# Refining an antibody against a DUF2017 protein

The target is a DUF2017 domain-containing protein from Actinomycetaceae. The antibody's site spans helices and adjoining loops, mixing hydrophobic side chains with charged ones, most of them acidic.

Target sequence: MRCFLPLVASELCGDLPVRELVTPSTGATSAEEREWFEYEAAVAASLISLELVRDLEEPTQRRIVVALEGDPVWENVEAILVDGLEAEPLVRRACAARTQEEADEVVEELLDALLEWFDVSERVQLCQALNSHN

Starting antibody Fv: VH: EVQLVQSGAEVKKPGASVKVSCKASGYTFTSSGIHWVRQAPGQGLEWIGGIRNRRGNEIYRRKFQGRVTMTADTSTSTVYMELSSLRSEDTAVYYCARHLVFPLDYWGQGTLVTVSS VL: DVQVTQSPSSLSASVGDRVTITCRSSQSSALSKYYKSISWYLHKPGKAPQLLIYETSKRASGVPDRFSGSGSGTDFTLTISSLQPEDFATYYCMQKILFWRTFGQGTKVEIK

Predicted structure:
Amino acid sequence: MRCFLPLVASELCGDLPVRELVTPSTGATSAEEREWFEYEAAVAASLISLELVRDLEEPTQRRIVVALEGDPVWENVEAILVDGLEAEPLVRRACAARTQEEADEVVEELLDALLEWFDVSERVQLCQALNSHN
Amino acid sequence: EVQLVQSGAEVKKPGASVKVSCKASGYTFTSSGIHWVRQAPGQGLEWIGGIRNRRGNEIYRRKFQGRVTMTADTSTSTVYMELSSLRSEDTAVYYCARHLVFPLDYWGQGTLVTVSS
Amino acid sequence: DVQVTQSPSSLSASVGDRVTITCRSSQSSALSKYYKSISWYLHKPGKAPQLLIYETSKRASGVPDRFSGSGSGTDFTLTISSLQPEDFATYYCMQKILFWRTFGQGTKVEIK
């Protein structure tokens, strides 16, 4: 079953962190329902990534999620999901928000911002590109 | 073993400021944040705000914005909370608590702040 | 600000009783369906609060299995399956959405 691990940009450069996986709801009766449950899990993981960007004080203001099956090691990662460049101002605003209402407004926009899918073979280039000015 | 040790009790007059310290040990200080929670006599727990220890990113409950300041000193693994313009209703026990990803998992012993004329 | 209301405010129970405490958020937002960060704390006079349950249903290290949490949306519960003498305390829920935290007003559990 595909699960999602929330990350921050600096964590692309080393071993995967020890952190709880976000698991899709079970009991899907069709391929479409399974895709929907996976989508909801990926969104939930992306919001945890947003929290981590602020909580870990990450310079790179982009959400990152990896999709994987099995143990949380790079060998089991199937895809890397990364905010597009256009999402960076929204992530920065959400992390800088001083009120819950301000954050909620920005995060509603972020829920509409799709993360881009990258193959795991692109990990090193992503690490370098996302952390180049830190 | 994770420990949070707070400074001792304080007695203050209305209008003064108080600064409470919270010294952390037993874990990597810069990998976490410290949040502050208080309990006034006869009242429940009230979240005040928190700070990320490495770069000092602060967040406060709206009620306390403008009166509270939190700082982190990485060289001593200590966080400080300063509350200004004290009123009698600020009389409370003030707790610091550790946060990284999970909610508040380790708590200090509490610091009684009494505001009286 | 989001408000969190606990029910009941107090209760009396006997050792061995099943106790259920509820926690309700005053606000349901589009974010709440993706954020289920309810935690439960036990607080005894003269002691620091103690984490019991986090992320709605996960038991903190060292917490007895008689404590369980559940819920979704705006409604969450803490259940003590068989009340023990040491469970005599005030219980608080805390809701976390993104970076903000709000405690419920507390539920005092008294032994009858």

Residues are numbered sequentially along each chain, not by an antibody convention. Every structure here is a computed model, and every binding outcome is a prediction rather than a measurement. Each trial alters the working design, the best one so far.

## The helical face and its acidic edge

In the first trial, heavy-chain I59Y with light-chain Y34M + Y35F + L98Y appears to impair predicted binding severely. Originally, light-chain Tyr34 and Leu98 cover the target's Val43, Leu47 and Leu50, light-chain Tyr35 hydrogen-bonds to target Glu51, and heavy-chain Ile59 meets target Arg54. Phenylalanine lacks the hydroxyl for that bond, but the variant cannot be placed reliably, so the cause stays uncertain.

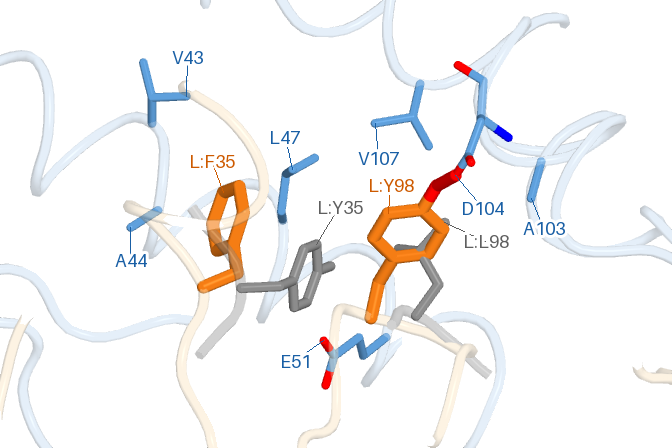
Light-chain L98Y + Y35F near target Leu47, Glu51 and Val107, with old side chains gray, new ones orange and target residues blue. Here and below, any dashes link polar atoms that lie close in one sampled model; the text counts only contacts that most of the models share.

Taken as a set, heavy-chain R52Y with light-chain K96R + W100F is predicted to favor binding, and becomes the working design. Heavy-chain Tyr52 keeps arginine's contacts with target Asp55 and Glu57, adding a hydrogen bond to Asp55 and packing against target Arg54. Light-chain Arg96 forms salt bridges to target Glu51 and Asp55, where lysine reached only Glu51, plausibly because arginine's broad charged group can span both. Light-chain Phe100 retains tryptophan's contacts and adds target Arg98. No single change can claim the gain.

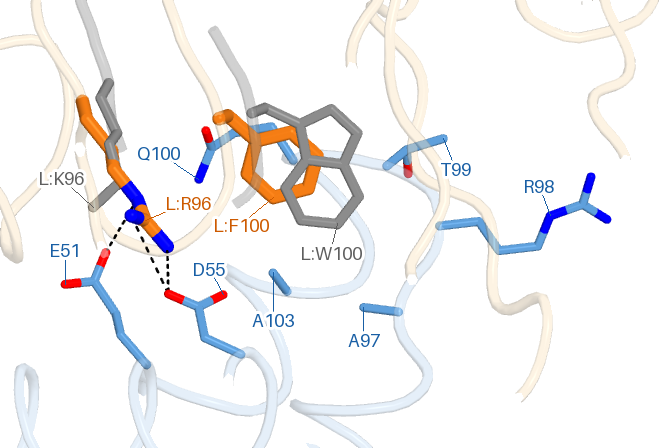
Light-chain W100F + K96R with target Glu51, Asp55, Arg98, Thr99 and Gln100.

Here heavy-chain Y52K is examined. Predicted binding is essentially unaffected, and tyrosine stays. Lysine gives up target Arg54 but still lies against Asp55 and Glu57, hydrogen-bonding to the Asp55 backbone. An aromatic ring therefore seems optional here.

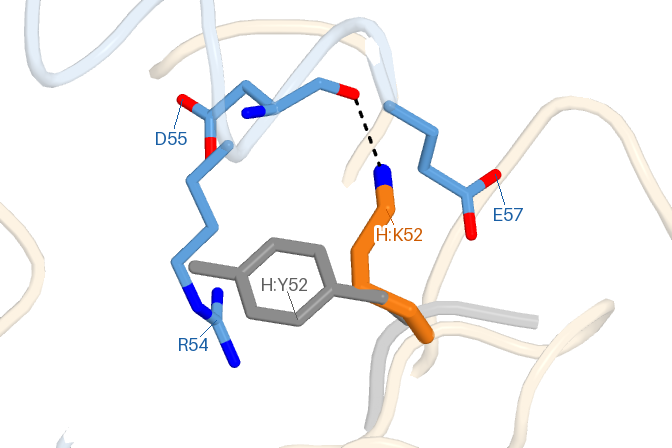
Heavy-chain Y52K beside target Arg54, Asp55 and Glu57.

Should heavy-chain H99N be adopted, the target is expected to be held more tightly, so it is carried forward. Histidine in this CDR-H3 position packs against and hydrogen-bonds to target Asp55, whereas the smaller asparagine only grazes it. Heavy-chain Tyr52 also loses its bond to Asp55. These losses do not explain the improvement.

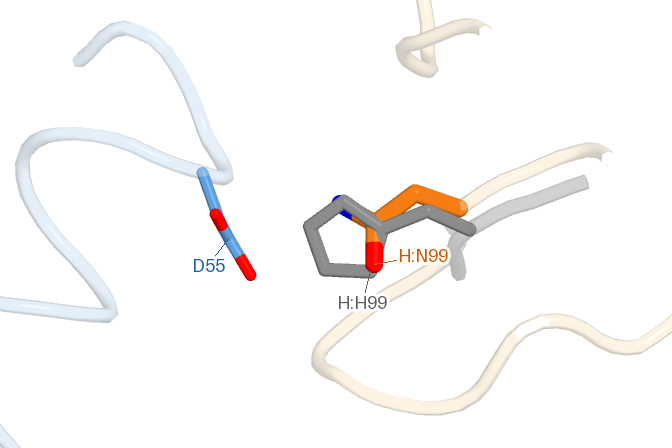
Heavy-chain H99N beside target Asp55.

## The center of the site and its flanking loops

Heavy-chain Y52N with light-chain Y34L + R96Y + F99H appears to impair modeled binding greatly, and is discarded. In the working design, light-chain Arg96 pairs with target Glu51, while light-chain Phe99 rests among target Leu50, Glu51, Arg54 and Ala94. Removing the positive charge may hurt, as may shrinking both tyrosines, but no trustworthy complex emerges to show the new contacts.

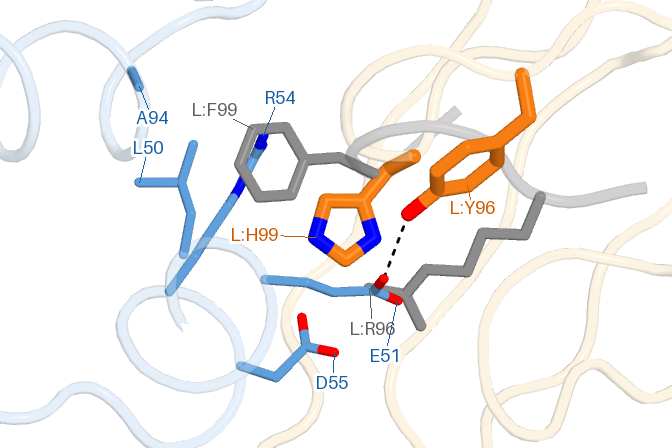
Light-chain F99H + R96Y with target Leu50, Glu51, Arg54 and Asp55.

Taken together, heavy-chain R55K + I59Y and light-chain L31W are predicted to disfavor binding, and are dropped. Heavy-chain Arg55 hydrogen-bonds with target Glu57, which lysine scarcely reaches. Light-chain Trp31 leaves leucine's partners, target Val107 and Leu111, for Leu47. Heavy-chain Tyr59 sits more fully against target Arg54, apparently without compensating.

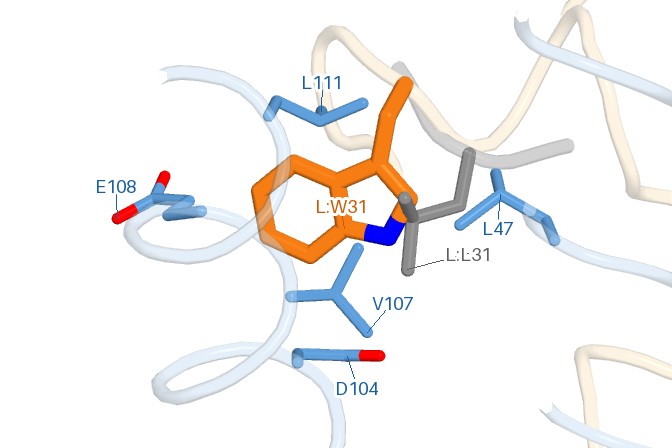
Light-chain L31W among target Leu47, Val107 and Leu111.

Here heavy-chain R54S + F102Y with light-chain F99T is examined. Computed binding is about the same, so the working design stands. Heavy-chain Ser54 keeps a backbone bond to target Glu57, but heavy-chain Tyr102 loses phenylalanine's contacts with target Ile48, Glu51, Leu52 and Asp55. Light-chain Thr99 trades broad packing for a hydrogen bond to target Arg54. New bonds from heavy-chain Asn57 to target Glu57 may offset the losses.

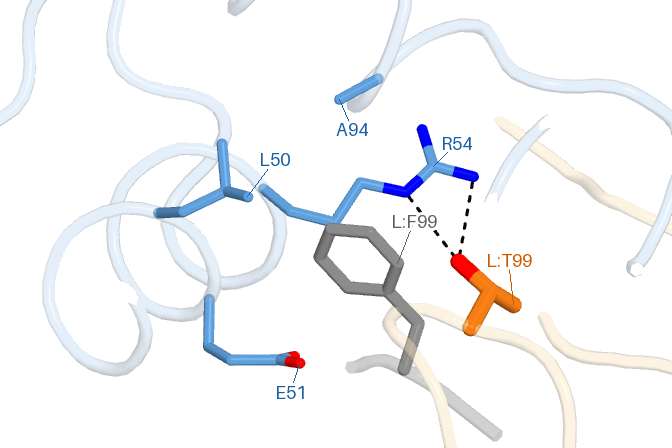
Light-chain F99T with target Leu50, Glu51, Arg54 and Ala94.

Should heavy-chain N53P + H3-loop changes N99I + F102P and light-chain R101Y be adopted, the target is predicted to be held far more tightly. All four enter the working design. Heavy-chain Pro53, like asparagine, only brushes target Glu57. The other new residues make no lasting target contact, so heavy-chain Phe102's packing is gone.

Elsewhere, heavy-chain Arg55 gains a bond to the backbone of target Glu58, and heavy-chain Asn57 engages target Cys95 and Ala96. Proline restricts backbone motion, so better-shaped loops are one possible reason, though the trial isolates none of the changes.

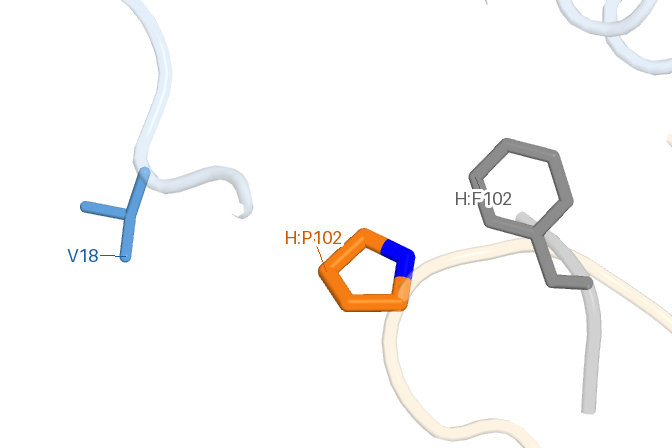
Heavy-chain F102P with target Val18, the old binder overlaid on the new pose.

## CDR-H2 and the acidic stretch

Heavy-chain Y52M + R55K with light-chain Y35K + R96F appears to weaken predicted binding sharply, and is set aside. Light-chain Phe96 still touches target Glu51 but cannot form arginine's salt bridges. Light-chain Lys35 replaces tyrosine's hydrogen bond with its own salt bridge to Glu51, which does not rescue the set. Heavy-chain Met52 loses target Arg54, and heavy-chain Lys55 loses the backbone of target Glu58.

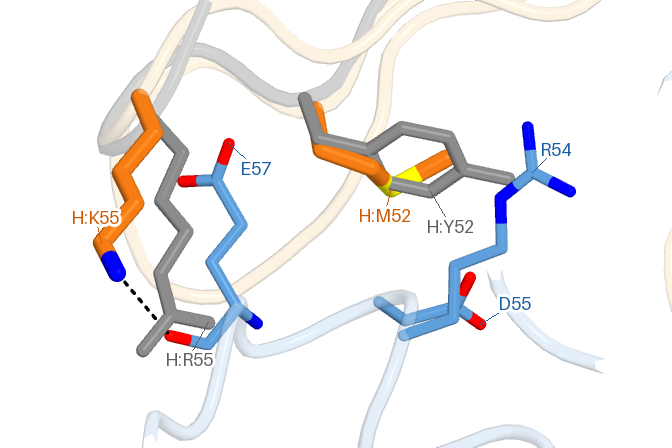
Heavy-chain Y52M + R55K with target Arg54, Asp55 and Glu57, the old binder overlaid on the new pose.

Taken as a group, heavy-chain Y52H + P53N + R55N appears to disfavor binding in the model, and is not kept. The new histidine and heavy-chain Asn55 both hydrogen-bond to target Glu57, but tyrosine's contact with target Arg54 and arginine's bond to target Glu58 disappear. Removing the proline may also loosen the loop. New hydrogen bonds do not guarantee a better prediction.

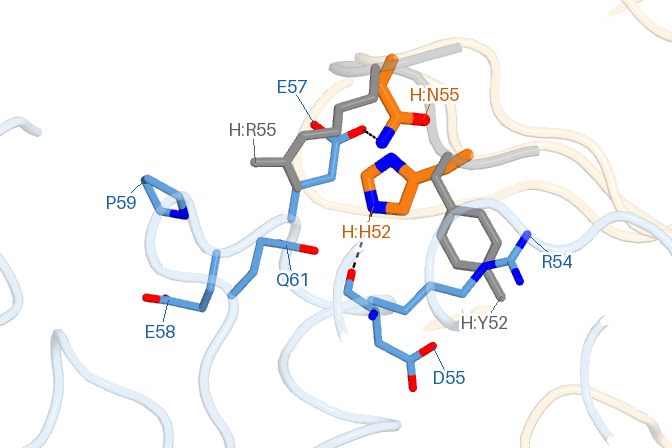
Heavy-chain Y52H + R55N with target Arg54, Asp55, Glu57 and Glu58.

Here heavy-chain R54Y + R55K with light-chain R96W is examined. Predicted binding is greatly diminished, leaving the working design unchanged. The outgoing heavy-chain arginines bond to the target backbone at Glu57 and Glu58, and the light-chain arginine pairs with target Glu51 and Asp55. Losing positive charge opposite this acidic stretch is a plausible cause, though the variant's placement is too uncertain to check.

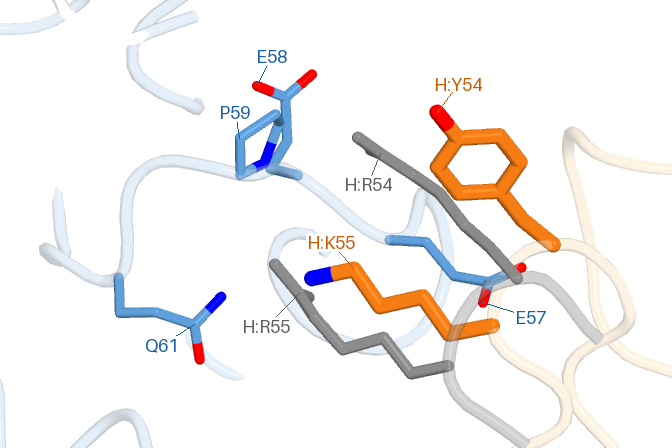
Heavy-chain R55K + R54Y near target Glu57, Glu58 and Pro59.

Should heavy-chain N57M + E58L and light-chain Y35R + F99L be adopted, the target is expected to be held far more weakly, so they are rejected. The antibody shifts on the target. Heavy-chain Met57 leaves target Cys95 and Ala96 for Arg54 and Glu57, and heavy-chain Leu58 cannot keep glutamate's salt bridge to target Arg98. Light-chain Leu99 loses target Leu50 and Ala94. Light-chain Arg35 pairs with target Glu51, but as with lysine there, that is not enough.

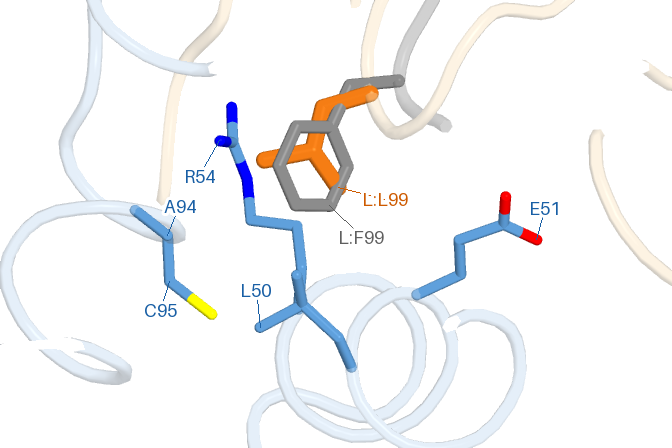
Light-chain F99L with target Leu50, Glu51, Arg54 and Ala94.

## The rim of the interface

Heavy-chain L100D appears to have no real effect on predicted binding, and leucine stays. Leucine only skims target Leu56, and aspartate is similarly marginal against Asp55 and Leu56. Such light contact may explain the tolerance, even though the salt bridge from heavy-chain Glu58 to target Arg98 is lost.

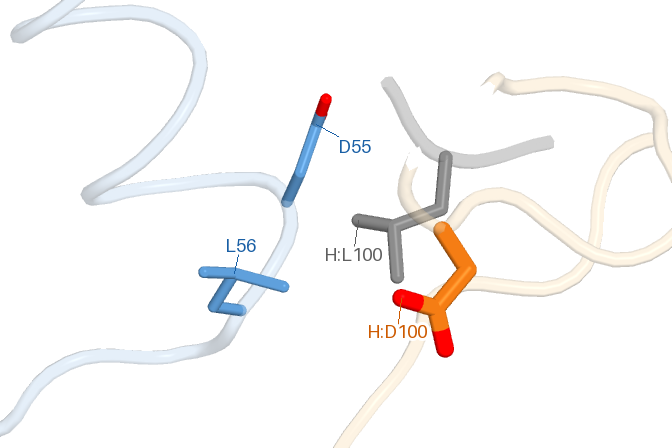
Heavy-chain L100D beside target Asp55 and Leu56.

Taken on its own, light-chain Y34W is predicted to disfavor binding, so tyrosine remains. Tyrosine covers target Val43, Ala44 and Leu47. Tryptophan extends to target Tyr39 and Glu40 but leaves Ala44, while light-chain Lys36 loses its hydrogen bond to target Ser25. The larger ring may fit this helix less well and disturb its own loop.

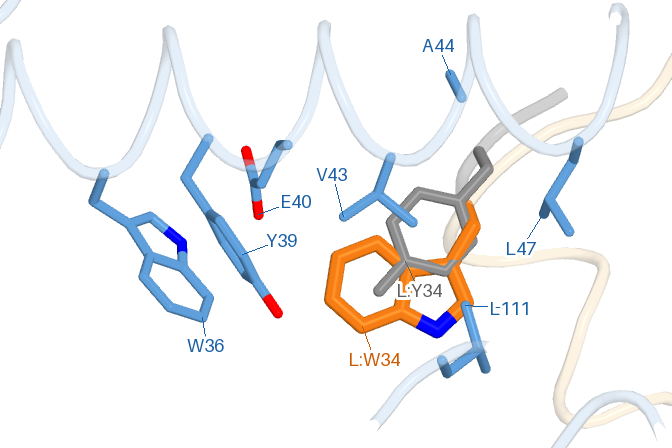
Light-chain Y34W with target Tyr39, Glu40, Val43, Ala44 and Leu47.

## The whole interface

The best design carries heavy-chain R52Y + N53P + H99I + F102P and light-chain K96R + W100F + R101Y. It is predicted to bind far better than the start, with a confidently modeled interface.

Final sequence: VH: EVQLVQSGAEVKKPGASVKVSCKASGYTFTSSGIHWVRQAPGQGLEWIGGIYPRRGNEIYRRKFQGRVTMTADTSTSTVYMELSSLRSEDTAVYYCARILVPPLDYWGQGTLVTVSS VL: DVQVTQSPSSLSASVGDRVTITCRSSQSSALSKYYKSISWYLHKPGKAPQLLIYETSKRASGVPDRFSGSGSGTDFTLTISSLQPEDFATYYCMQRILFFYTFGQGTKVEIK

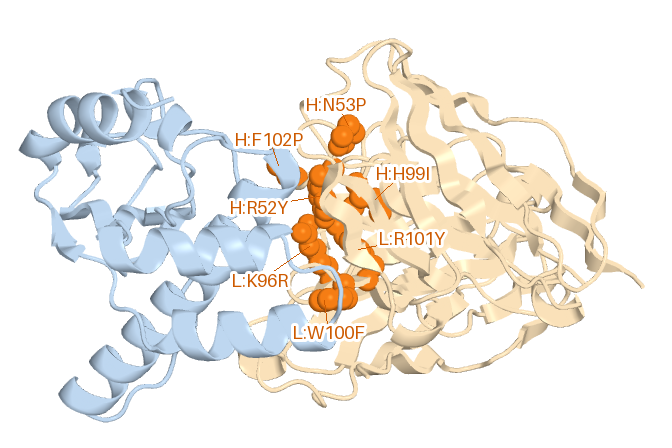
The final complex, target pale blue and antibody pale orange, with side chains that differ from the start as orange spheres.

At the center, the predictions favor light-chain Arg96 facing target Glu51 and Asp55, with light-chain Tyr35 offering both a ring for target Leu47 and a hydroxyl for Glu51. Every set that puts an aromatic at the former position or replaces the latter fares far worse, although neither is tested alone. Nearby, they favor tyrosine over tryptophan at light-chain 34, and the best design uses phenylalanine at light-chain 100 against target Thr99, Gln100 and Ala103.

In the heavy chain, position 52 accepts tyrosine or lysine against target Asp55 and Glu57. The favored CDR-H2 holds the target backbone through its own Arg55 and Asn57, and pairs its Glu58 with target Arg98. Sets replacing any of these lose ground. CDR-H3 seems to need little direct contact: asparagine beats histidine at heavy-chain 99, and isoleucine there accompanies prolines at heavy-chain 53 and 102 in the largest predicted gain.

Overall, the predictions favor keeping positive charge opposite the central acids, preserving the bonds to the target backbone, and avoiding extra bulk in CDR-L1.